The surface that the nanobody covered lay on a peptidase C39 domain-containing protein from Ruminococcus gnavus, where the loop at the start of the chain ran beside a group of strands and another short loop. It mixed positively charged side chains with polar and hydrophobic ones.

Target sequence: MFQKKVHYVSQLGSMDCGIACLTMILNYYGCKSDIVDIGAEIQIGRDGMTLAQMKKIAEKHGFKFAAYQYNHEEKNLIEYLPAILCNDSHYVVVDKTKKKGKYILFDPANGRRVVDFLELRNGYKDISCVRYSK

Starting nanobody: QVQLQESGGGSVQAGGSLKLSCAASGRTISEYDIGWFRQAPGQDREFVATISYEGITNYADSVKGRFTISRDNAKNTGYLQMNSLKPEDTAVYYCAAKYYDFETDKPDPTYWGQGTQVTVSS

Co-folded model of the target and the binder:
């Protein structure tokens, strides 16, 4: 079959970035759910969605989901795109572009933009959250 | 936009081989994924093989080990080598190309050739 593409999902409120990112990834793998559907599956606290909650929802939809430490090595990140990255307060989705060293960042709060790896390394932790497919 | 023209179809005995070509014009296909699909009379069009712009291949189970998809970006052409042909491979074979614009959410259209007939006699 032809390749798939991540489709942007905007967050609905200030604490919904994790739900939006998970929705983007689940839809990439064929779940055909929207952010309201995914959000209804869980109650999130004032600090937003946890990685454990992401994993639980992904597994409910039949996907293995894991966080991998890529140690800020570009080659290790590329292997598992599209992926969810995070910092202390926010989640984003990253996928490849056709240009080596350039990535598209899907920020539920701020839209889509092209970034280089240095921006990903500086802005987000060395952990990527990916669907584990077997 | 990109225009695709298939060639290399024809009639062959079971066990024989054919090589299909998909010549592209209008745009270079180096950044396109290329696919082959087929349609037998009275059936839906079915997937045969794809090759990504990066060179990653995928095959339908019914053709694995017998068919090989390839591309030559310098010639702006995709290929399907078909070996060990069976009567059930008889169909019109269509070339397809798809460009993925990862920087936009707009739908990515699929461009189709006109098709080339492959007939495999017992």
């Amino acid at each position: 079959m032809f390749q798939k593409k991540v489709h942007y999902v905007s967050q609905l409120g200030s604490m919904d970035c994790g739900i939006a990112c998970l929705t983007m990834i689940l839809n990439y793998y064929g779940c055909k759910s929207d952010i309201v559907d995914i959000g209804a599956e869980i109650q999130i606290g004032r600090d937003g969605m946890t990685l454990a909650q992401m994993k639980k929802i992904a597994e409910k939809h039949g996907f293995k989901f894991a966080a991998y430490q890529y140690n800020h090595e570009e080659k290790n990140l590329i292997e598992y795109l599209p992926a969810i990255l995070c910092n202390d307060s926010h989640y984003v989705v990253v996928d490849k572009t056709k240009k080596k060293g350039k990535y598209i960042l899907f920020d539920p709060a701020n839209g889509r933009r092209v970034v280089d790896f240095l921006e990903l390394r500086n802005g987000y932790k060395d952990i990527s959250c990916v669907r584990y497919s077997k | 936009q990109v225009q695709l023209q298939e060639s290399g179809g024809g009639s062959v005995q079971a066990g024989g081989s054919l090589k299909l070509s998909c010549a592209a014009s209008g745009r270079t296909i180096s950044e396109y994924d290329i696919g082959w699909f087929r349609q037998a009379p009275g059936q839906d069009r079915e997937f045969v093989a794809t090759i990504s712009y990066e060179g990653i291949t995928n095959y339908a189970d019914s053709v694995k080990g017998r068919f090989t998809i390839s591309r030559d970006n310098a010639k702006n052409t995709g290929y399907l080598q078909m070996n060990s042909l069976k009567p059930e491979d008889t169909a019109v074979y269509y070339c397809a190309a798809k460009y993925y614009d990862f920087e936009t959410d707009k739908p990515d259209p699929t461009y189709w050739g006109q098709g080339t007939q492959v007939t495999v006699s017992s």

The site comprised target residues Met1 to Tyr8, Asp95 to Lys99, Ile104, Phe106, Arg112 and Val114. Numbering is sequential along each chain, with no antibody scheme, and CDR1 to CDR3 are the binder's variable loops. Every statement about binding came from a calculation on a predicted structure, and nothing was measured. Each round altered the best design so far, called the current lead.

## Round 1: Y100I

Y100I, in CDR3, decreased predicted affinity. It exchanged an aromatic ring and its hydroxyl for a smaller, branched hydrocarbon. Neither the starting design nor the variant could be placed reliably on the target, so no contact explained the loss. The starting design remained the current lead.

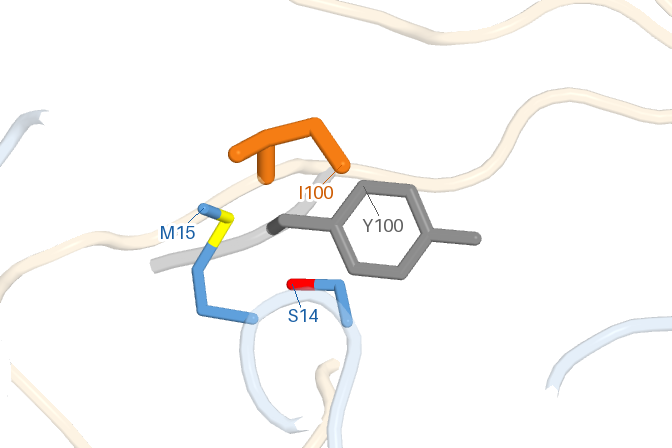
Y100I near target Ser14 and Met15, with the old binder laid onto the new pose, the old side chain in gray, the new one in orange and target residues in blue. Only one of the repeated predictions is pictured each time, with dashes for its possible hydrogen bonds; only those that persist from model to model count as bonds in the text.

## Round 2: E54D

With E54D in CDR2, predicted affinity was essentially unchanged. Aspartate kept the negative charge on a side chain one carbon shorter. The binder's position was still uncertain, and this conservative substitution was not kept.

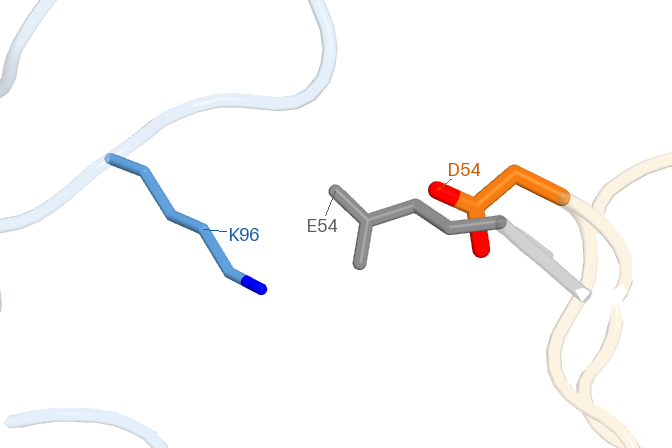
E54D beside target Lys96.

## Round 3: E31Y + Y53E + A97L

The calculation disfavored E31Y + Y53E + A97L. CDR1 traded an acid for an aromatic ring, CDR2 did the reverse, and the base of CDR3 gained bulk. Without a trustworthy complex before or after, the loss could not be traced to any of them, and all were dropped.

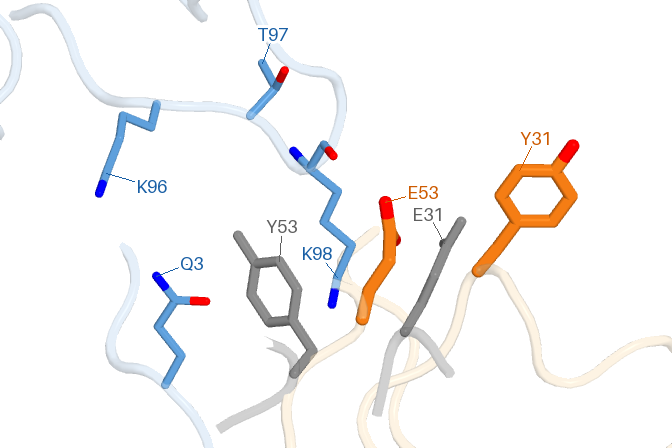
Y53E and E31Y with target Gln3, Lys96, Thr97 and Lys98.

## Round 4: Y99F + Y100K

Y99F + Y100K made the modelled interaction weaker. The pair removed a hydroxyl from one CDR3 tyrosine and replaced its neighbor with a positive charge. That charge may have suited a lysine-rich surface poorly, but the placement was too uncertain to tell. The starting design stayed.

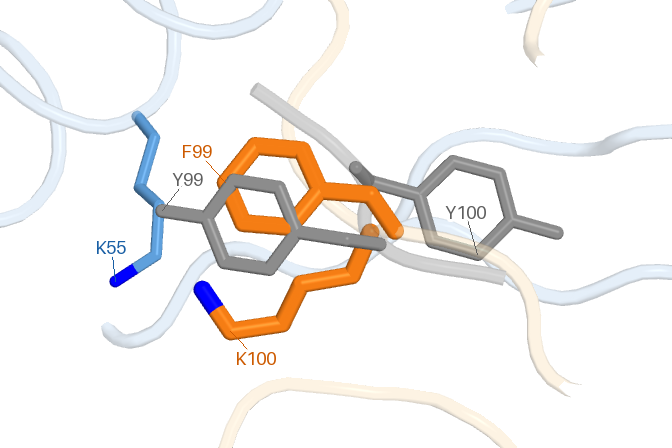
Y100K and Y99F near target Lys55, with the old binder laid onto the new pose.

## Round 5: T104E

Predicted affinity increased with T104E, in CDR3, and the variant became the current lead. For the first time the binder took a well-defined position, with the backbone of its Glu104 hydrogen-bonded to target Lys5.

A backbone bond does not require glutamate, so this contact did not fully explain the gain. The added negative charge may have complemented the basic surface. Alternatively, removing threonine, whose branch next to the backbone restricts its conformations, may have let the loop fit better.

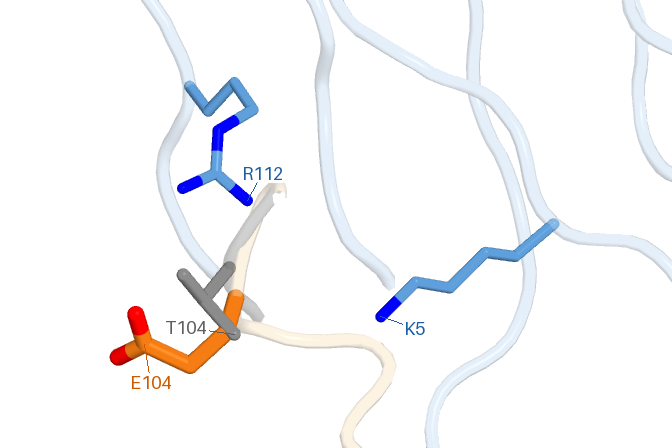
T104E with target Lys5 and Arg112.

## Round 6: E31R + Y100R

Predicted affinity was far lower with E31R + Y100R. In the current lead, binder Glu31 and Tyr100 both hydrogen-bonded through their backbones to target Lys98. Tyr100 also lay against target Phe2 and Gln3 and bonded to the Gln3 backbone.

The variant had no reliable placement and was discarded. Repulsion between the new arginines and the target's lysines was a plausible cause, although neither substitution was tested alone.

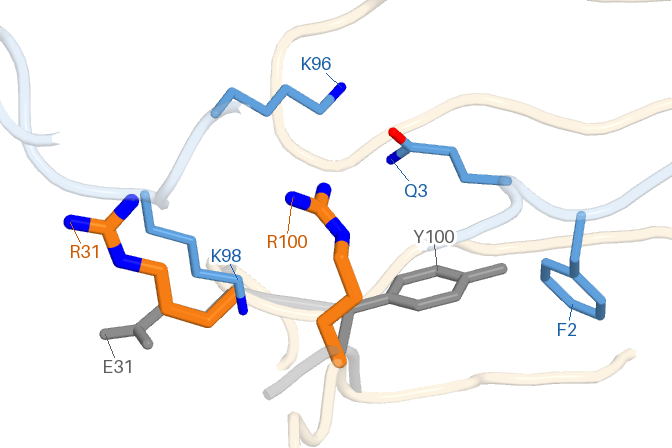
Y100R and E31R with target Phe2, Gln3, Lys96 and Lys98, the variant laid onto the earlier design's pose.

## Round 7: Y100H + D105S

Y100H + D105S, both in CDR3, was strongly disfavored by the calculation. Binder Asp105 had rested against target His7, Tyr8 and Arg112, hydrogen-bonding to His7 and the Tyr8 backbone. Serine offered less reach and no charge, while histidine put a smaller, more polar ring at position 100. Either change could have cost the complex its defined arrangement, and neither was kept.

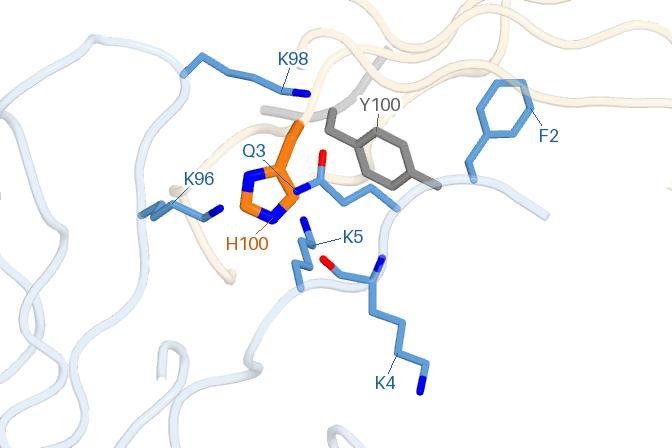
Y100H among target Phe2, Gln3, Lys4, Lys5, Lys96 and Lys98.

## Round 8: S52N + Y99R

The modelled interaction became much weaker with S52N + Y99R. Binder Ser52, in CDR2, had only grazed target Gln3, and binder Tyr99 had been in similarly light contact with target Lys98. Even so, the variant could not be positioned with confidence. Asparagine may have crowded Gln3, or arginine may have repelled Lys98, since a light contact still leaves room for a replacement to do harm. The current lead stood.

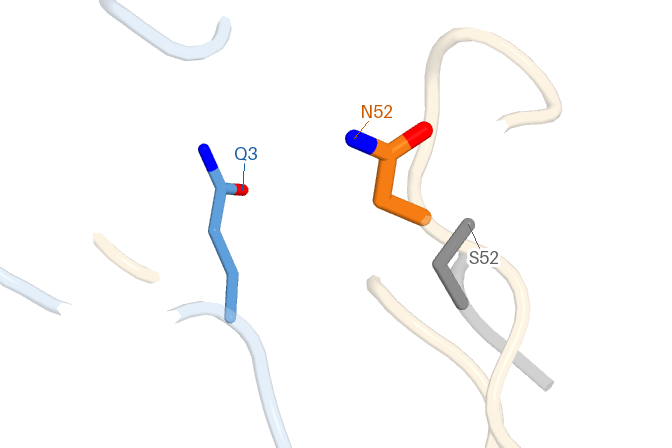
S52N beside target Gln3.

## Round 9: A96R + Y100V + D108Y

A96R + Y100V + D108Y, all in CDR3, sharply decreased predicted affinity. Binder Ala96 and Tyr100 had both touched target Phe2, and binder Asp108 had formed a salt bridge, a pairing of opposite charges, with target Lys5.

Tyrosine could not replace that pairing, and arginine brought bulk and charge where a methyl group had met an aromatic ring. Both were plausible liabilities, though inseparable from the effect of valine. The variant lost its clear placement and was set aside.

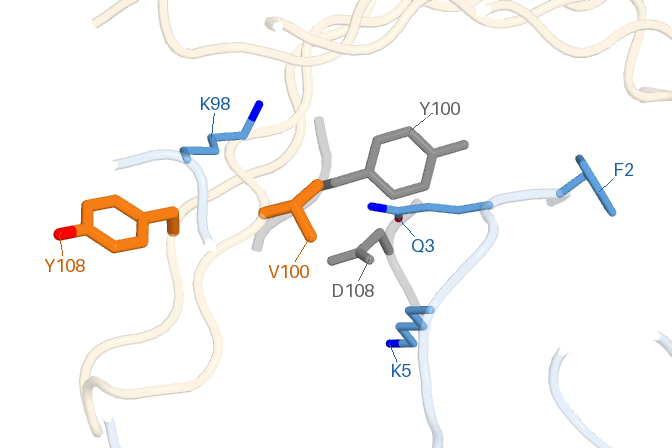
Y100V and D108Y with target Phe2, Gln3, Lys5 and Lys98.

## Round 10: D33P + Y53I

With D33P + Y53I, predicted affinity was much lower. Binder Asp33, in CDR1, had sat against target Phe2 and Gln3 and hydrogen-bonded to Gln3, while Tyr53, in CDR2, had leaned on target Lys98. Proline removed the bonding carboxylate and may have distorted the backbone, and isoleucine lacked tyrosine's flat face. No dependable complex emerged, and the current lead was retained.

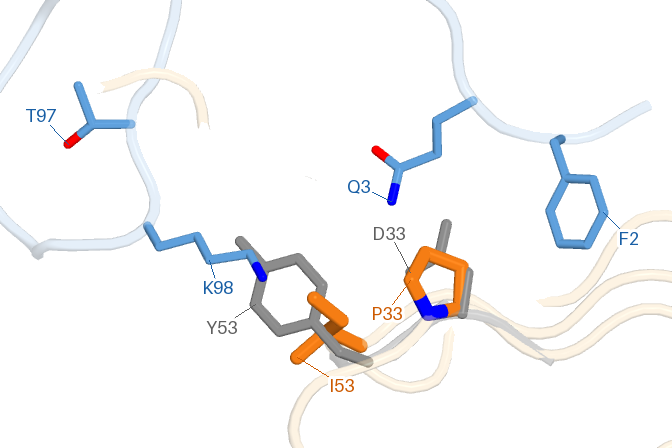
Y53I and D33P with target Phe2, Gln3, Thr97 and Lys98, the variant laid onto the earlier design's pose.

## Round 11: G35P + Y99G + Y100F

The calculation heavily disfavored G35P + Y99G + Y100F. Binder Gly35, in CDR1, had brushed target Phe2, as binder Tyr99 had brushed target Lys98. Phenylalanine kept the ring at position 100 but lost the hydroxyl. Because proline stiffens a backbone and glycine loosens it, altered loop shape may have mattered more than any lost contact. The placement became uncertain, and the set was rejected.

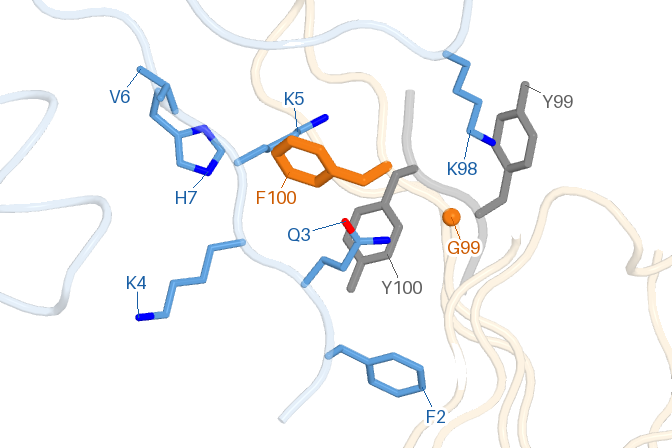
Y100F and Y99G with target Phe2 to His7 and Lys98, the variant laid onto the earlier design's pose.

## Round 12: T50L

T50L, in CDR2, weakened the modelled interaction. Binder Thr50 had nestled against target Phe2, and with leucine the complex was no longer well defined. A more hydrophobic residue can look attractive beside phenylalanine, but this result suggested that the space suited threonine's smaller size or its hydroxyl. Thr50 stayed.

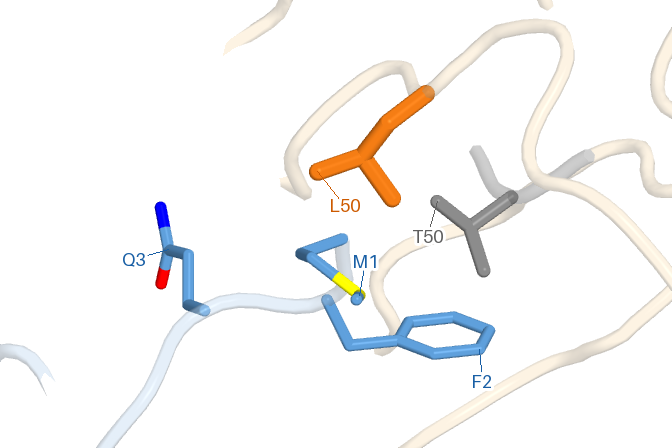
T50L with target Met1, Phe2 and Gln3.

## Round 13: Y100N + E104S

Predicted affinity was higher with Y100N + E104S, and both entered the current lead. Binder Asn100 gave up the ring's packing against target Phe2 and Gln3 and the backbone bond to target Lys98, but still hydrogen-bonded to the Gln3 backbone. Binder Ser104 kept the backbone bond to target Lys5, so that bond did not depend on an acid.

Elsewhere, binder Glu54 and Glu103 gained salt bridges with target Lys96 and Lys99, respectively. Binder Asp105 gained a backbone bond to target His7 and lost its packing against Tyr8. The benefit may have come from this wider resettling, and neither substitution could be credited alone.

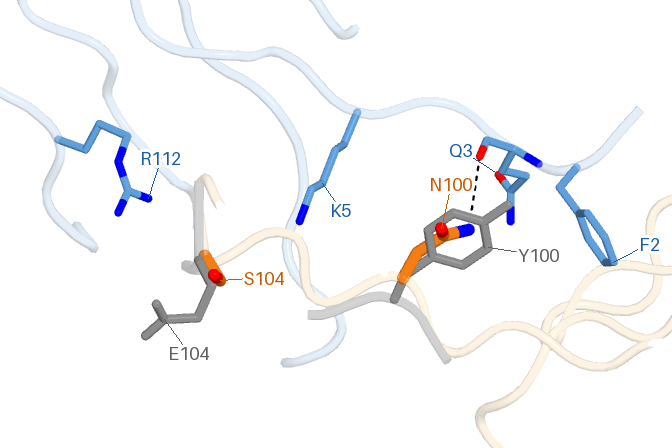
Y100N and E104S with target Phe2, Gln3, Lys5 and Arg112.

## Round 14: S52I + Y99K + D105A

S52I + Y99K + D105A left the modelled interaction far weaker. Binder Ser52 had just reached target Gln3, and binder Tyr99 had lain against target Lys98. Binder Asp105 had contacted target Arg112 and hydrogen-bonded with His7 and the Tyr8 backbone.

The variant added bulk at position 52, gained a positive charge and lost a negative one. Crowding or poorer charge matching could have explained its uncertain placement, and it was not carried forward.

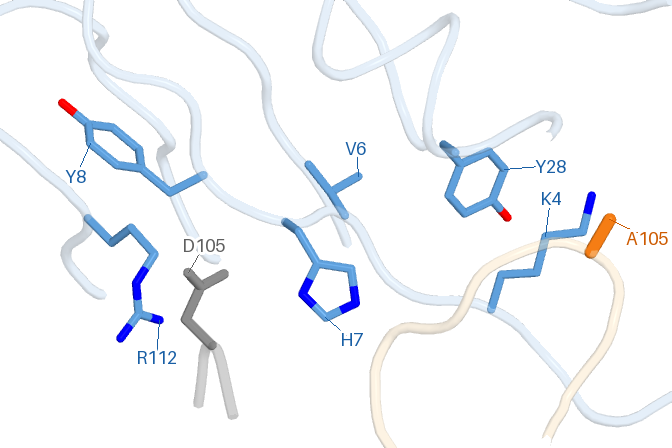
D105A with target Lys4, Val6, His7, Tyr8, Tyr28 and Arg112, the variant laid onto the earlier design's pose.

## Round 15: Y53D + A97T + N100I

Y53D + A97T + N100I greatly increased predicted affinity, and the variant became the current lead. Where binder Tyr53 had simply rested on target Lys98, Asp53 formed a salt bridge with it and a hydrogen bond to target Gln3. Binder Ile100 exchanged asparagine's hydrogen bond for packing against target Gln3 and Lys5. Binder Thr97, like the alanine before it, only skimmed target Phe2.

Binder Asp33 also gained packing against target Gln3 and a bond to its backbone. Binder Asp105 gained a salt bridge with target Arg112 but lost its backbone bond to His7, and binder Glu103 lost its bridge to target Lys99.

The new charge pairs offered an appealing explanation, but no substitution was isolated. Context probably mattered too, since isoleucine at position 100 had been disfavored in round 1, and an acid at position 53 had belonged to the losing set of round 3.

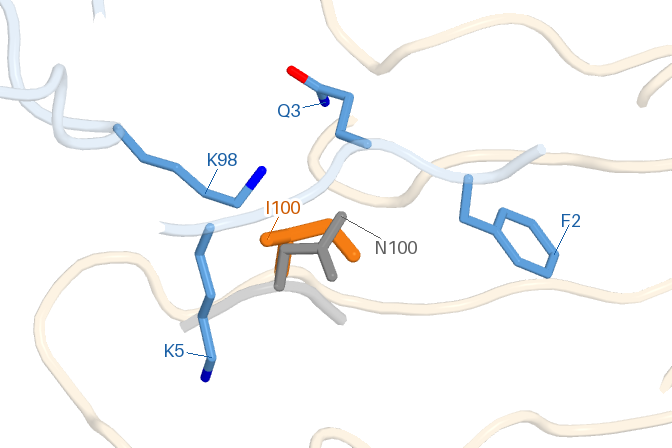
N100I with target Phe2, Gln3, Lys5 and Lys98.

## Round 16: E103P

Predicted affinity decreased steeply with E103P, in CDR3. Binder Glu103 had lain against target Thr97 and Val114 while its backbone hydrogen-bonded to target Arg112. Proline has no backbone NH and restricts the chain's angles, so it may have broken that bond or bent the loop, besides removing a negative charge. The variant had no dependable placement and was dropped.

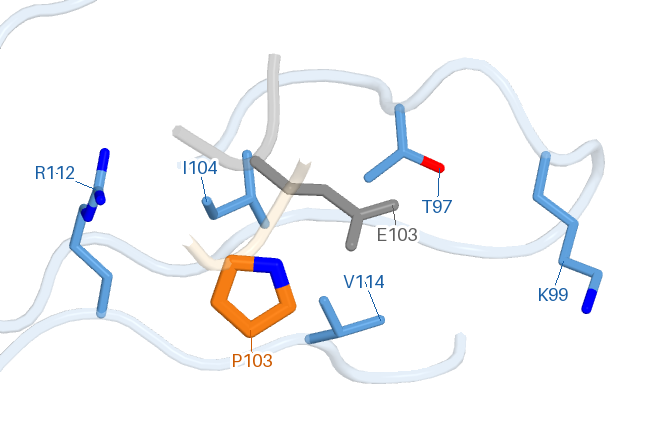
E103P with target Thr97, Lys99, Ile104, Arg112 and Val114.

## The design and its interface

The best design overall came from round 15. It differed from the start by Y53D + A97T + Y100I + T104S, with far higher predicted affinity and a confidently modelled interface.

Final nanobody: QVQLQESGGGSVQAGGSLKLSCAASGRTISEYDIGWFRQAPGQDREFVATISDEGITNYADSVKGRFTISRDNAKNTGYLQMNSLKPEDTAVYYCATKYIDFESDKPDPTYWGQGTQVTVSS

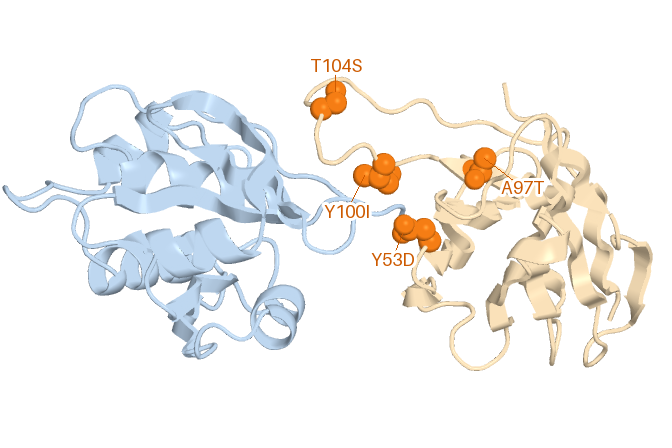
The whole final complex, with the target in pale blue, the binder in pale orange and the side chains that differ from the start as orange spheres.

The predictions favored a binder that met the target's basic residues with acids. Binder Asp53, Glu54, Asp105 and Asp108 paired with target Lys98, Lys96, Arg112 and Lys5, respectively.

They also favored a close fit around the start of the target chain. Target Phe2 was surrounded by binder Asp33, Thr50, Ala96, Lys98, Thr110 and framework Phe37, with threonine preferred over leucine at position 50. Binder Phe47 and Thr50 covered target Met1, and the short polar side chains of binder Asp33, Ser52 and Asp53 met target Gln3.

In the favored CDR3, aromatic Tyr99 and Phe102 and aliphatic Ile100 lay against target lysines, although the best choice at position 100 appeared to depend on the rest of the design. The backbones of binder Asp101, Ser104 and Lys106 bonded to target Lys5, and that of Glu103 to target Arg112, so this stretch probably needed residues that preserved its shape.

The calculation disfavored proline at binder position 103, as well as every combination that introduced proline, added lysine or arginine, or removed Asp33, Asp105 or Asp108. Those combinations did not isolate a cause, but together they pointed toward keeping the acids, avoiding new positive charge and leaving the loop backbones able to form their hydrogen bonds.